Reading a nanobody interface on a DUF493 protein

Our target is a DUF493 domain-containing protein from Pseudomonadota, possibly one domain of a longer chain. Its site consists mainly of strands and neighboring loops.

The target sequence: MVGPPSPLSFPTDYPVKVVGRPEDGFRARVHSIVLRHAPALDAERVTERPSANGKYVSISYVLVAESRAQIEALIAELQACDGVMMLL

The starting nanobody: EVQLLESGGGLVQPGGSLRLSCAASGRLSDFLGMAWFRQAPGKERELVSEIYNKGETNYADSVKGRFTISRDNSKNTLYLQMNSLKPEDTAVYYCNADEYLGDEPVDYWGQGTLVTVSS

Modelled complex:
């Protein structure tokens, strides 16, 4: 068996961190995508942080994932989003 | 843990060219950004050029049109092609990379390679 198996139970907390440059519209585009896929997202479970070197901003979400398909669709759309440099 | 090793510096006449290399011990695909900095005697270290993981590049005004940054992920190497060199380009050139580990980027620096432009 290679790697850990897929999550076996839903709903589950799903942490994701989105890293990009602090450019106009980046935060709004990322938030819009996340809310479409996880509309019940608790605002208290979102944090934003500039990097120490000032080059990047990270937006951390802890969303409640309802299915594997939801997670895969969210990740695919975030990866295609302008300004997203890395998902963690 | 990441080690960066610069090479390719040396003595060159004004108008000459040099190509600097920075070999990384880690995968370049793990870095958010890489850059060349330089420090001339008695001056602060300054950014020369940078390249981000999605390919965007930036250059200091003093080197635009003369220097080209590039990277080769298969060789884990960052390059700086320096053309039309001037005495003002004399400096120790440093490779820099940042990698996101956990919650913060971590900067790595090479030891530097000396470039001297003199007639």
């Amino acid at each position: 068996m290679v790697g850990p198996p897929s999550p076996l139970s839903f709903p589950t907390d799903y942490p994701v961190k989105v890293v990009g440059r602090p450019e106009d519209g980046f935060r709004a585009r990322v938030h819009s995508i996340v809310l479409r896929h996880a509309p019940a997202l608790d605002a208290e479970r979102v944090t934003e942080r500039p990097s120490a070197n000032g080059k990047y901003v990270s937006i951390s979400y802890v969303l409640v994932a309802e299915s594997r398909a939801q997670i895969e669709a969210l990740i695919a759309e975030l990866q295609a989003c302008d300004g997203v440099m890395m998902l963690l | 843990e990441v080690q960066l090793l610069e090479s390719g510096g040396g003595l060159v006449q004004p108008g000459g060219s040099l190509r600097l290399s920075c070999a990384a011990s880690g995968r370049l695909s793990d870095f958010l950004g890489m850059a060349w900095f330089r420090q001339a005697p008695g001056k602060e270290r300054e950014l020369v050029s940078e390249i981000y993981n999605k390919g965007e590049t930036n250059y200091a005004d003093s080197v635009k049109g003369r220097f080209t940054i590039s990277r080769d992920n298969s060789k884990n190497t960052l390059y700086l092609q320096m053309n039309s060199l001037k005495p003002e380009d004399t400096a120790v050139y440093y490779c820099n990379a940042d990698e996101y580990l956990g919650d913060e980027p971590v900067d790595y620096w090479g030891q530097g390679t000396l470039v001297t432009v003199s007639s």

Numbering runs sequentially along each chain, without an antibody scheme. Every structure and every effect on binding here is a computational prediction, not an experimental measurement.

The site offers the target's hydrophobic Val19, Met85, Met86 and Leu88, aromatic Tyr56, and basic Lys17, Arg21, Arg49 and Lys55. The binder approaches with all three of its variable loops, the CDRs. Each candidate is compared with the template, our best design so far.

We begin with aspartate 30 to asparagine and proline 105 to alanine. The candidate ranks higher. In CDR1, Asp30 only grazes the target's Met86, whereas Asn30 packs against it, perhaps because a neutral amide suits that greasy neighbor better. In CDR3, position 105 moves from the target's Ser51 to its Tyr56. The binder's Leu32 loses Met86, and its Gly33 loses a backbone hydrogen bond to Tyr56. We cannot divide the credit, and both substitutions enter the template.

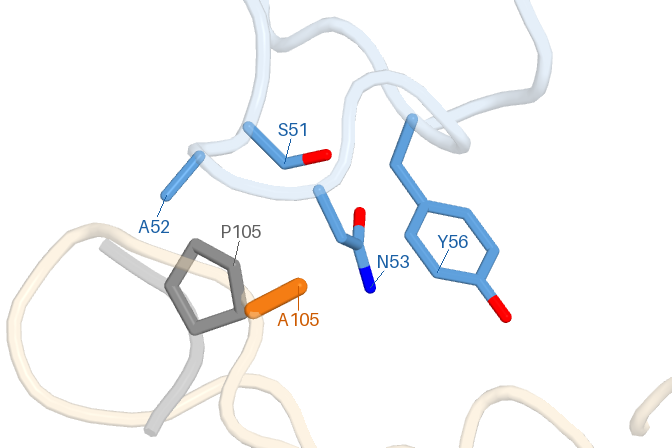
Proline 105 to alanine near the target's Ser51, Ala52, Asn53 and Tyr56, with the old side chain gray, the new one orange and target residues blue. These views use one predicted model apiece and draw its polar contacts as dashes; the text follows the consensus of the predictions, so the two can differ.

Next, in CDR2, come glutamate 56 to aspartate and asparagine 58 to leucine. The modelled interaction gets weaker. Glu56 forms a salt bridge with the target's Arg21, and aspartate, one carbon shorter, apparently cannot reach. Leu58 also gives up Asn58's faint touch on that arginine. The binder's Glu50 picks up a bridge to Arg21, but the template stays.

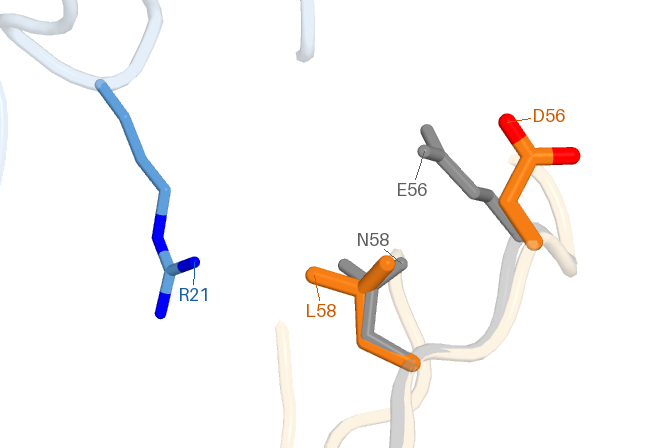
Glutamate 56 to aspartate and asparagine 58 to leucine near the target's Arg21, with the old binder laid onto the new pose.

Now take leucine 32 to arginine and lysine 54 to leucine. The calculation strongly disfavors the pair. In the template, Leu32 lies against the target's Tyr56 and Met85, and Lys54 also rests on Met85. The candidate has no reliable pose, so its contacts are unknown. A charge in leucine's hydrophobic seat is a plausible cost, though either substitution could be responsible.

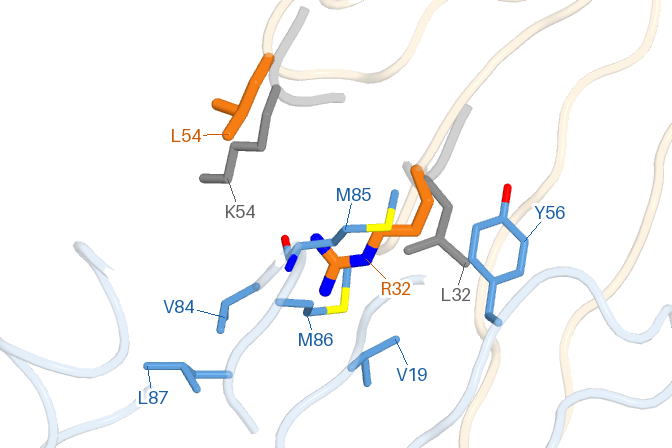
Leucine 32 to arginine and lysine 54 to leucine, laid onto the earlier pose near the target's Tyr56, Met85 and Met86.

With tyrosine 52 to asparagine and aspartate 98 to glycine, the candidate ranks far lower. Tyr52 packs against the target's Arg21, Tyr56 and Met85 and hydrogen-bonds to the arginine. Asp98, in CDR3, forms a salt bridge with the target's Lys55 and a hydrogen bond to its Tyr56. Removing both the ring and the carboxylate probably strips away too much, and no convincing complex emerges.

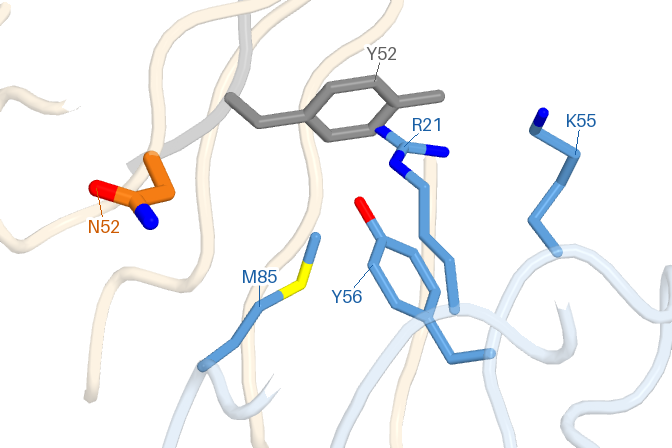
Tyrosine 52 to asparagine beside the target's Arg21, Lys55, Tyr56 and Met85.

We turn to tyrosine 100 to tryptophan and aspartate 107 to serine, both in CDR3. Together they are predicted to be helpful. Tyr100 lies on the target's Lys17, Val19, Met86 and Leu88; Trp100 lies on Val19, Ser58 and Met86, where its broader ring may cover the nonpolar surface better. Ser107 brushes the target's Asn53, whereas aspartate had no stable partner. The binder's Leu32 regains Val19 and Met86, while its Asn30 slips off Met86. Both substitutions are carried forward.

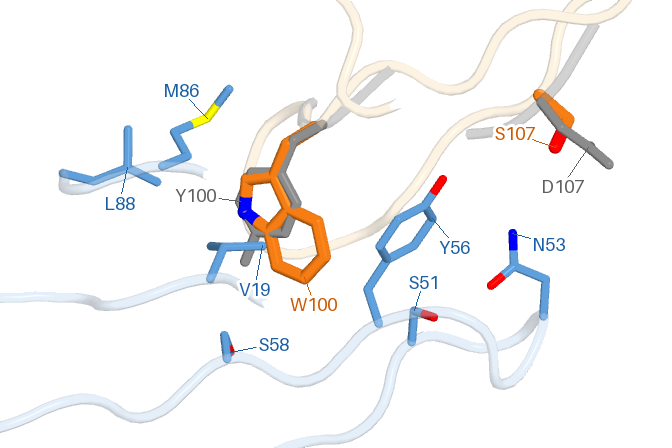
Tyrosine 100 to tryptophan and aspartate 107 to serine, with the target's Val19, Asn53, Ser58, Met86 and Leu88.

Consider asparagine 53 to tryptophan with tryptophan 100 to threonine. The modelled interaction gets much weaker. The binder's Asn53 hydrogen-bonds to the backbone of the target's Met85, a fit that a bulky indole is unlikely to reproduce. Threonine is probably too small to cover Val19 and Met86 as Trp100 does. These remain inferences, since the candidate finds no dependable pose.

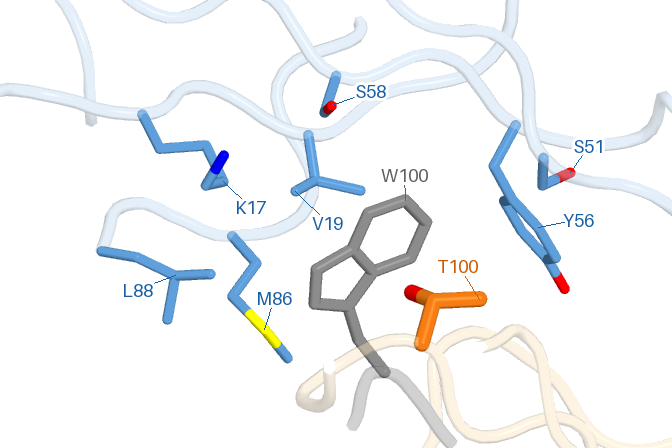
Tryptophan 100 to threonine, laid onto the earlier pose near the target's Val19, Ser58, Met86 and Leu88.

The next candidate combines leucine 32 to tryptophan, glycine 33 to leucine and tyrosine 52 to glutamate. It is heavily disfavored by the calculation. Leu32 sits among the target's Val19, Tyr56, Met85 and Met86, with Gly33 just beside Tyr56, so enlarging both may cause crowding. Glutamate could in principle pair with the target's Arg21, but lacks Tyr52's flat packing surface. The placement is too uncertain to separate these explanations.

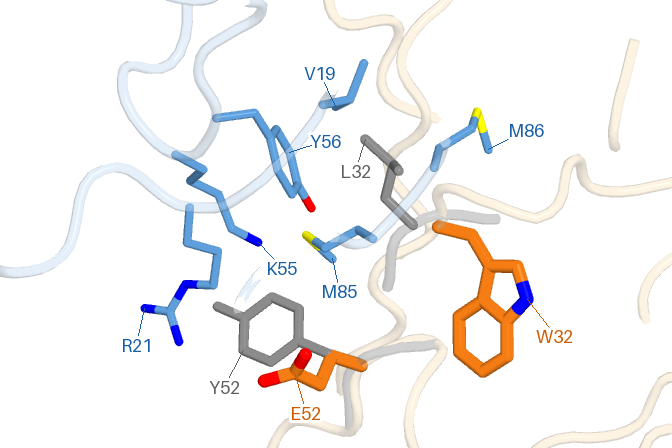
Leucine 32 to tryptophan and tyrosine 52 to glutamate, laid onto the earlier pose near the target's Val19, Arg21, Tyr56 and Met85.

What about aspartate 98 to serine and alanine 105 to tyrosine? This pair ranks far lower. Both original residues touch the target's Tyr56. Serine cannot replace Asp98's salt bridge to the target's Lys55, and a tyrosine may not fit where alanine does. Again, the model cannot place the binder with confidence.

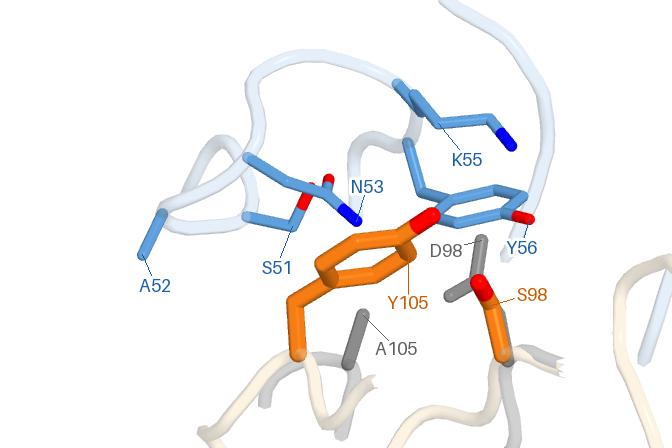
Alanine 105 to tyrosine and aspartate 98 to serine, laid onto the earlier pose near the target's Asn53, Lys55 and Tyr56.

Then we have leucine 32 to lysine and glutamate 104 to aspartate. The prediction is that they are very harmful, leaving no trustworthy pose. Lysine brings a charge to Leu32's hydrophobic surroundings. Aspartate shortens a side chain that packs on the target's Ser51 and Ala52, where Glu104 also hydrogen-bonds to the Ala52 backbone. This candidate alone cannot tell us which matters.

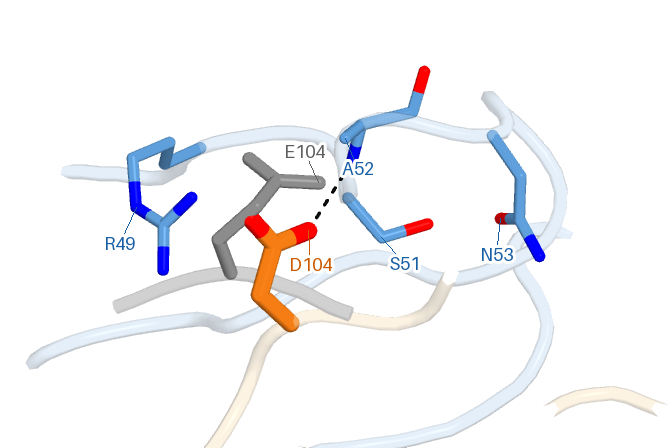
Glutamate 104 to aspartate near the target's Arg49, Ser51, Ala52 and Asn53.

Now try tyrosine 52 to lysine, tryptophan 100 to phenylalanine and glutamate 104 to leucine. The modelled interaction weakens sharply. Lysine would put a positive charge beside the target's Arg21, phenylalanine offers Val19 a smaller ring, and a leucine side chain cannot hydrogen-bond to the Ala52 loop. With no credible structure, we cannot convict any one of them.

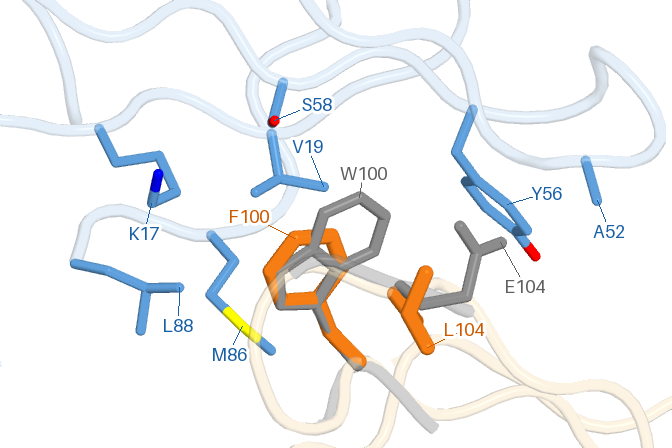
Tryptophan 100 to phenylalanine and glutamate 104 to leucine, with the target's Val19, Ala52, Ser58 and Met86.

Within CDR3, we take glycine 102 to aspartate, glutamate 104 to aspartate and serine 107 to threonine. The calculation favors this candidate. Thr107 turns serine's light touch on the target's Asn53 into a hydrogen bond. Asp104 lets go of the target's Ser51 but keeps the packing and hydrogen bond with Ala52. Position 102 has no lasting contact either way, so contacts explain no role for it. In CDR1, Asn30 returns to the target's Met86 as Leu32 leaves Val19 and Met86.

All three join the template. Since Asp104 is acceptable here, Lys32 becomes the likelier culprit in their earlier pairing.

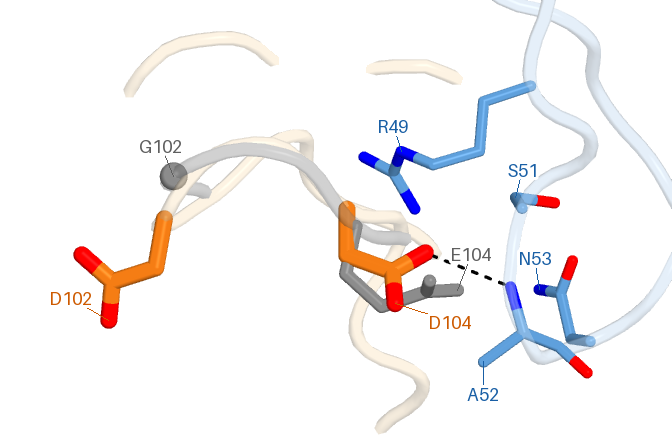
Glutamate 104 to aspartate and glycine 102 to aspartate, with the target's Arg49, Ser51, Ala52 and Asn53.

Next are phenylalanine 31 to isoleucine and asparagine 58 to glutamate. The ranking hardly moves. Ile31 loses a marginal contact with the target's Met86. Glu58 gains a salt bridge to the target's Arg21, but lies near its like-charged Glu23. That repulsion and lost contacts, including binder Thr107's hydrogen bond, may offset the gain. We keep the template.

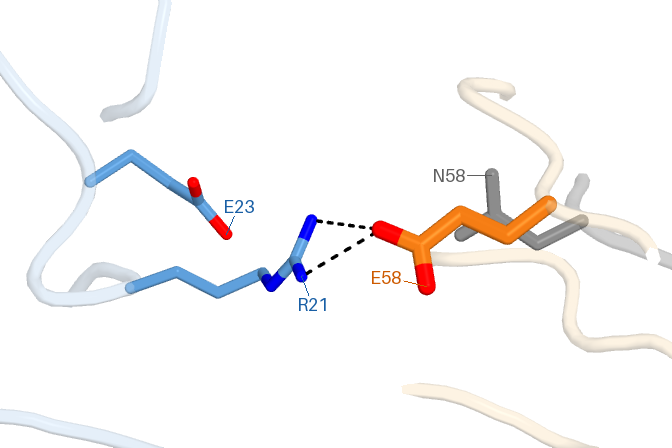
Asparagine 58 to glutamate near the target's Arg21 and Glu23.

For leucine 32 to tyrosine, aspartate 103 to asparagine and alanine 105 to glycine, the modelled interaction is far weaker. Asp103 forms salt bridges with the target's Lys17 and Arg49, which neutral asparagine cannot make. Tyrosine may crowd Leu32's place against the target's Tyr56 and Met85, while glycine removes the methyl group resting on Tyr56. No firm pose remains to apportion the loss.

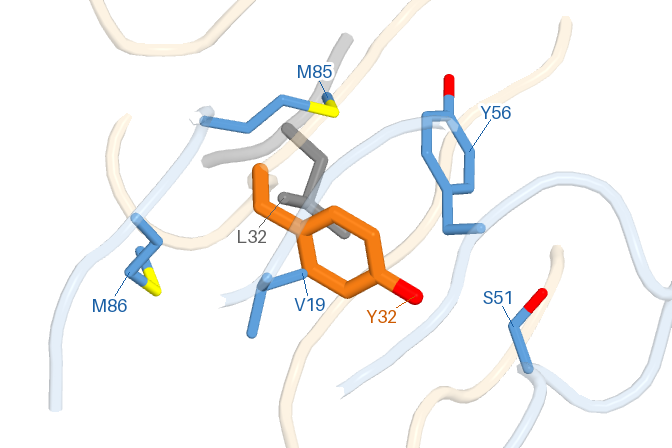
Leucine 32 to tyrosine beside the target's Val19, Tyr56, Met85 and Met86.

Asparagine 58 to glutamate returns, this time with glycine 33 to alanine. The pair is predicted to be harmless, with no real gain. Ala33 skims the target's Tyr56 just as glycine does. Glu58 again bridges to the target's Arg21, while the binder's Tyr52 gains a hydrogen bond to Arg21 and loses its packing on Tyr56. The binder's Glu56 already serves that arginine in the template, so another acid may add little. Neither substitution is kept.

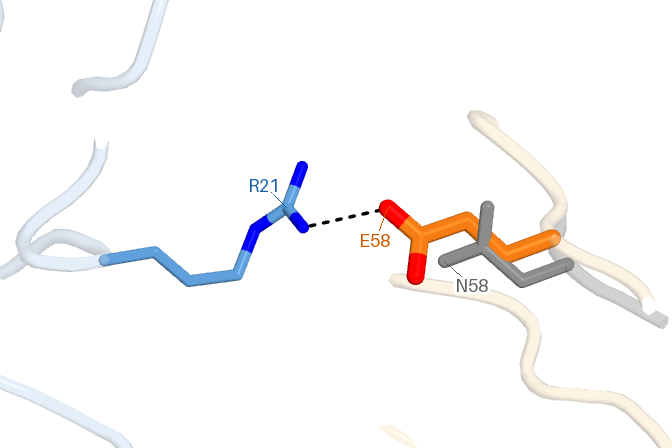
Asparagine 58 to glutamate beside the target's Arg21.

With phenylalanine 31 to methionine and tyrosine 52 to phenylalanine, the candidate ranks about level. Position 31 still only grazes the target's Met86. Phe52 preserves the packing on the target's Arg21, Tyr56 and Met85, suggesting that the ring matters more than the hydroxyl. The template is unchanged.

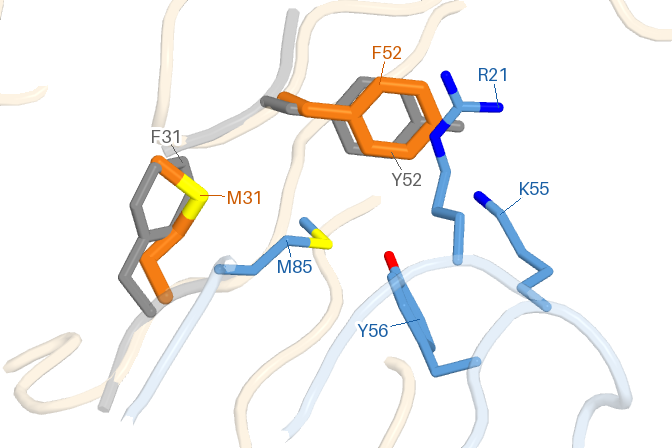
Tyrosine 52 to phenylalanine and phenylalanine 31 to methionine, with the target's Arg21, Lys55, Tyr56 and Met85.

Take leucine 28 to threonine with glycine 33 to alanine. The calculation is essentially indifferent. Neither residue at 28 engages the target steadily, and Ala33 stays at the fringe of its Tyr56. The binder's Leu32 gains packing while its Tyr52 and Thr107 lose contacts, perhaps an even trade. The template stands.

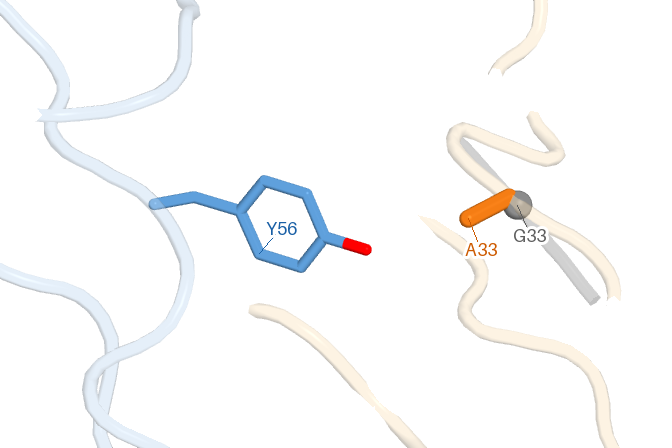
Glycine 33 to alanine beside the target's Tyr56.

Our best design therefore carries Asn30, Trp100, Asp102, Asp104, Ala105 and Thr107. It ranks far above the start, and its interface is predicted with confidence.

The final sequence: EVQLLESGGGLVQPGGSLRLSCAASGRLSNFLGMAWFRQAPGKERELVSEIYNKGETNYADSVKGRFTISRDNSKNTLYLQMNSLKPEDTAVYYCNADEWLDDDAVTYWGQGTLVTVSS

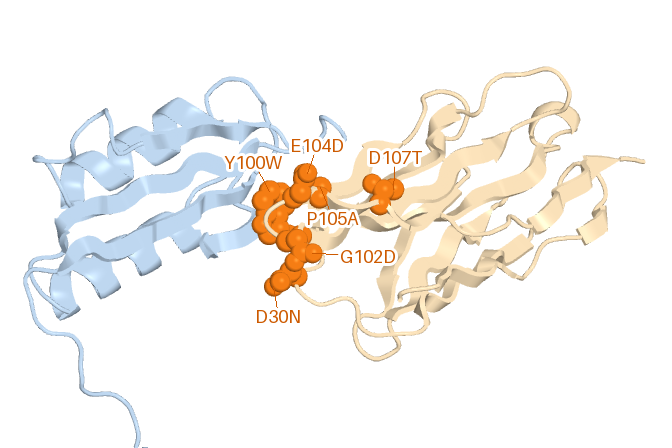
The final complex, target pale blue and binder pale orange, with side chains that differ from the start as orange spheres.

So what does this target want? Because substitutions came in groups, we read patterns. The predictions favor a hydrophobic center: binder Leu32 against the target's Tyr56 and Met85, tyrosine or phenylalanine at 52 against Arg21, Tyr56 and Met85, and Trp100 across Val19, Met86 and Leu88. Small residues suit the edge of Tyr56, with alanine at binder position 105 and glycine or alanine at 33.

Around that center, they favor acids that reach the target's bases: binder Glu56 to Arg21, Asp98 to Lys55, and Asp103 to Lys17 and Arg49. Hydrogen bonds complete the rim, from binder Asn53 and Lys54 to the target's backbone at Met85 and Val84, and from binder Asp104 and Thr107 to its Ala52 and Asn53.

The calculations argue against candidates that put a positive charge or an aromatic ring at 32, remove the ring at 52, shrink 100, shorten Glu56, or neutralize 98 or 103. Binder positions 28 and 31 appear tolerant, and an extra acid at 58 brings no predicted advantage.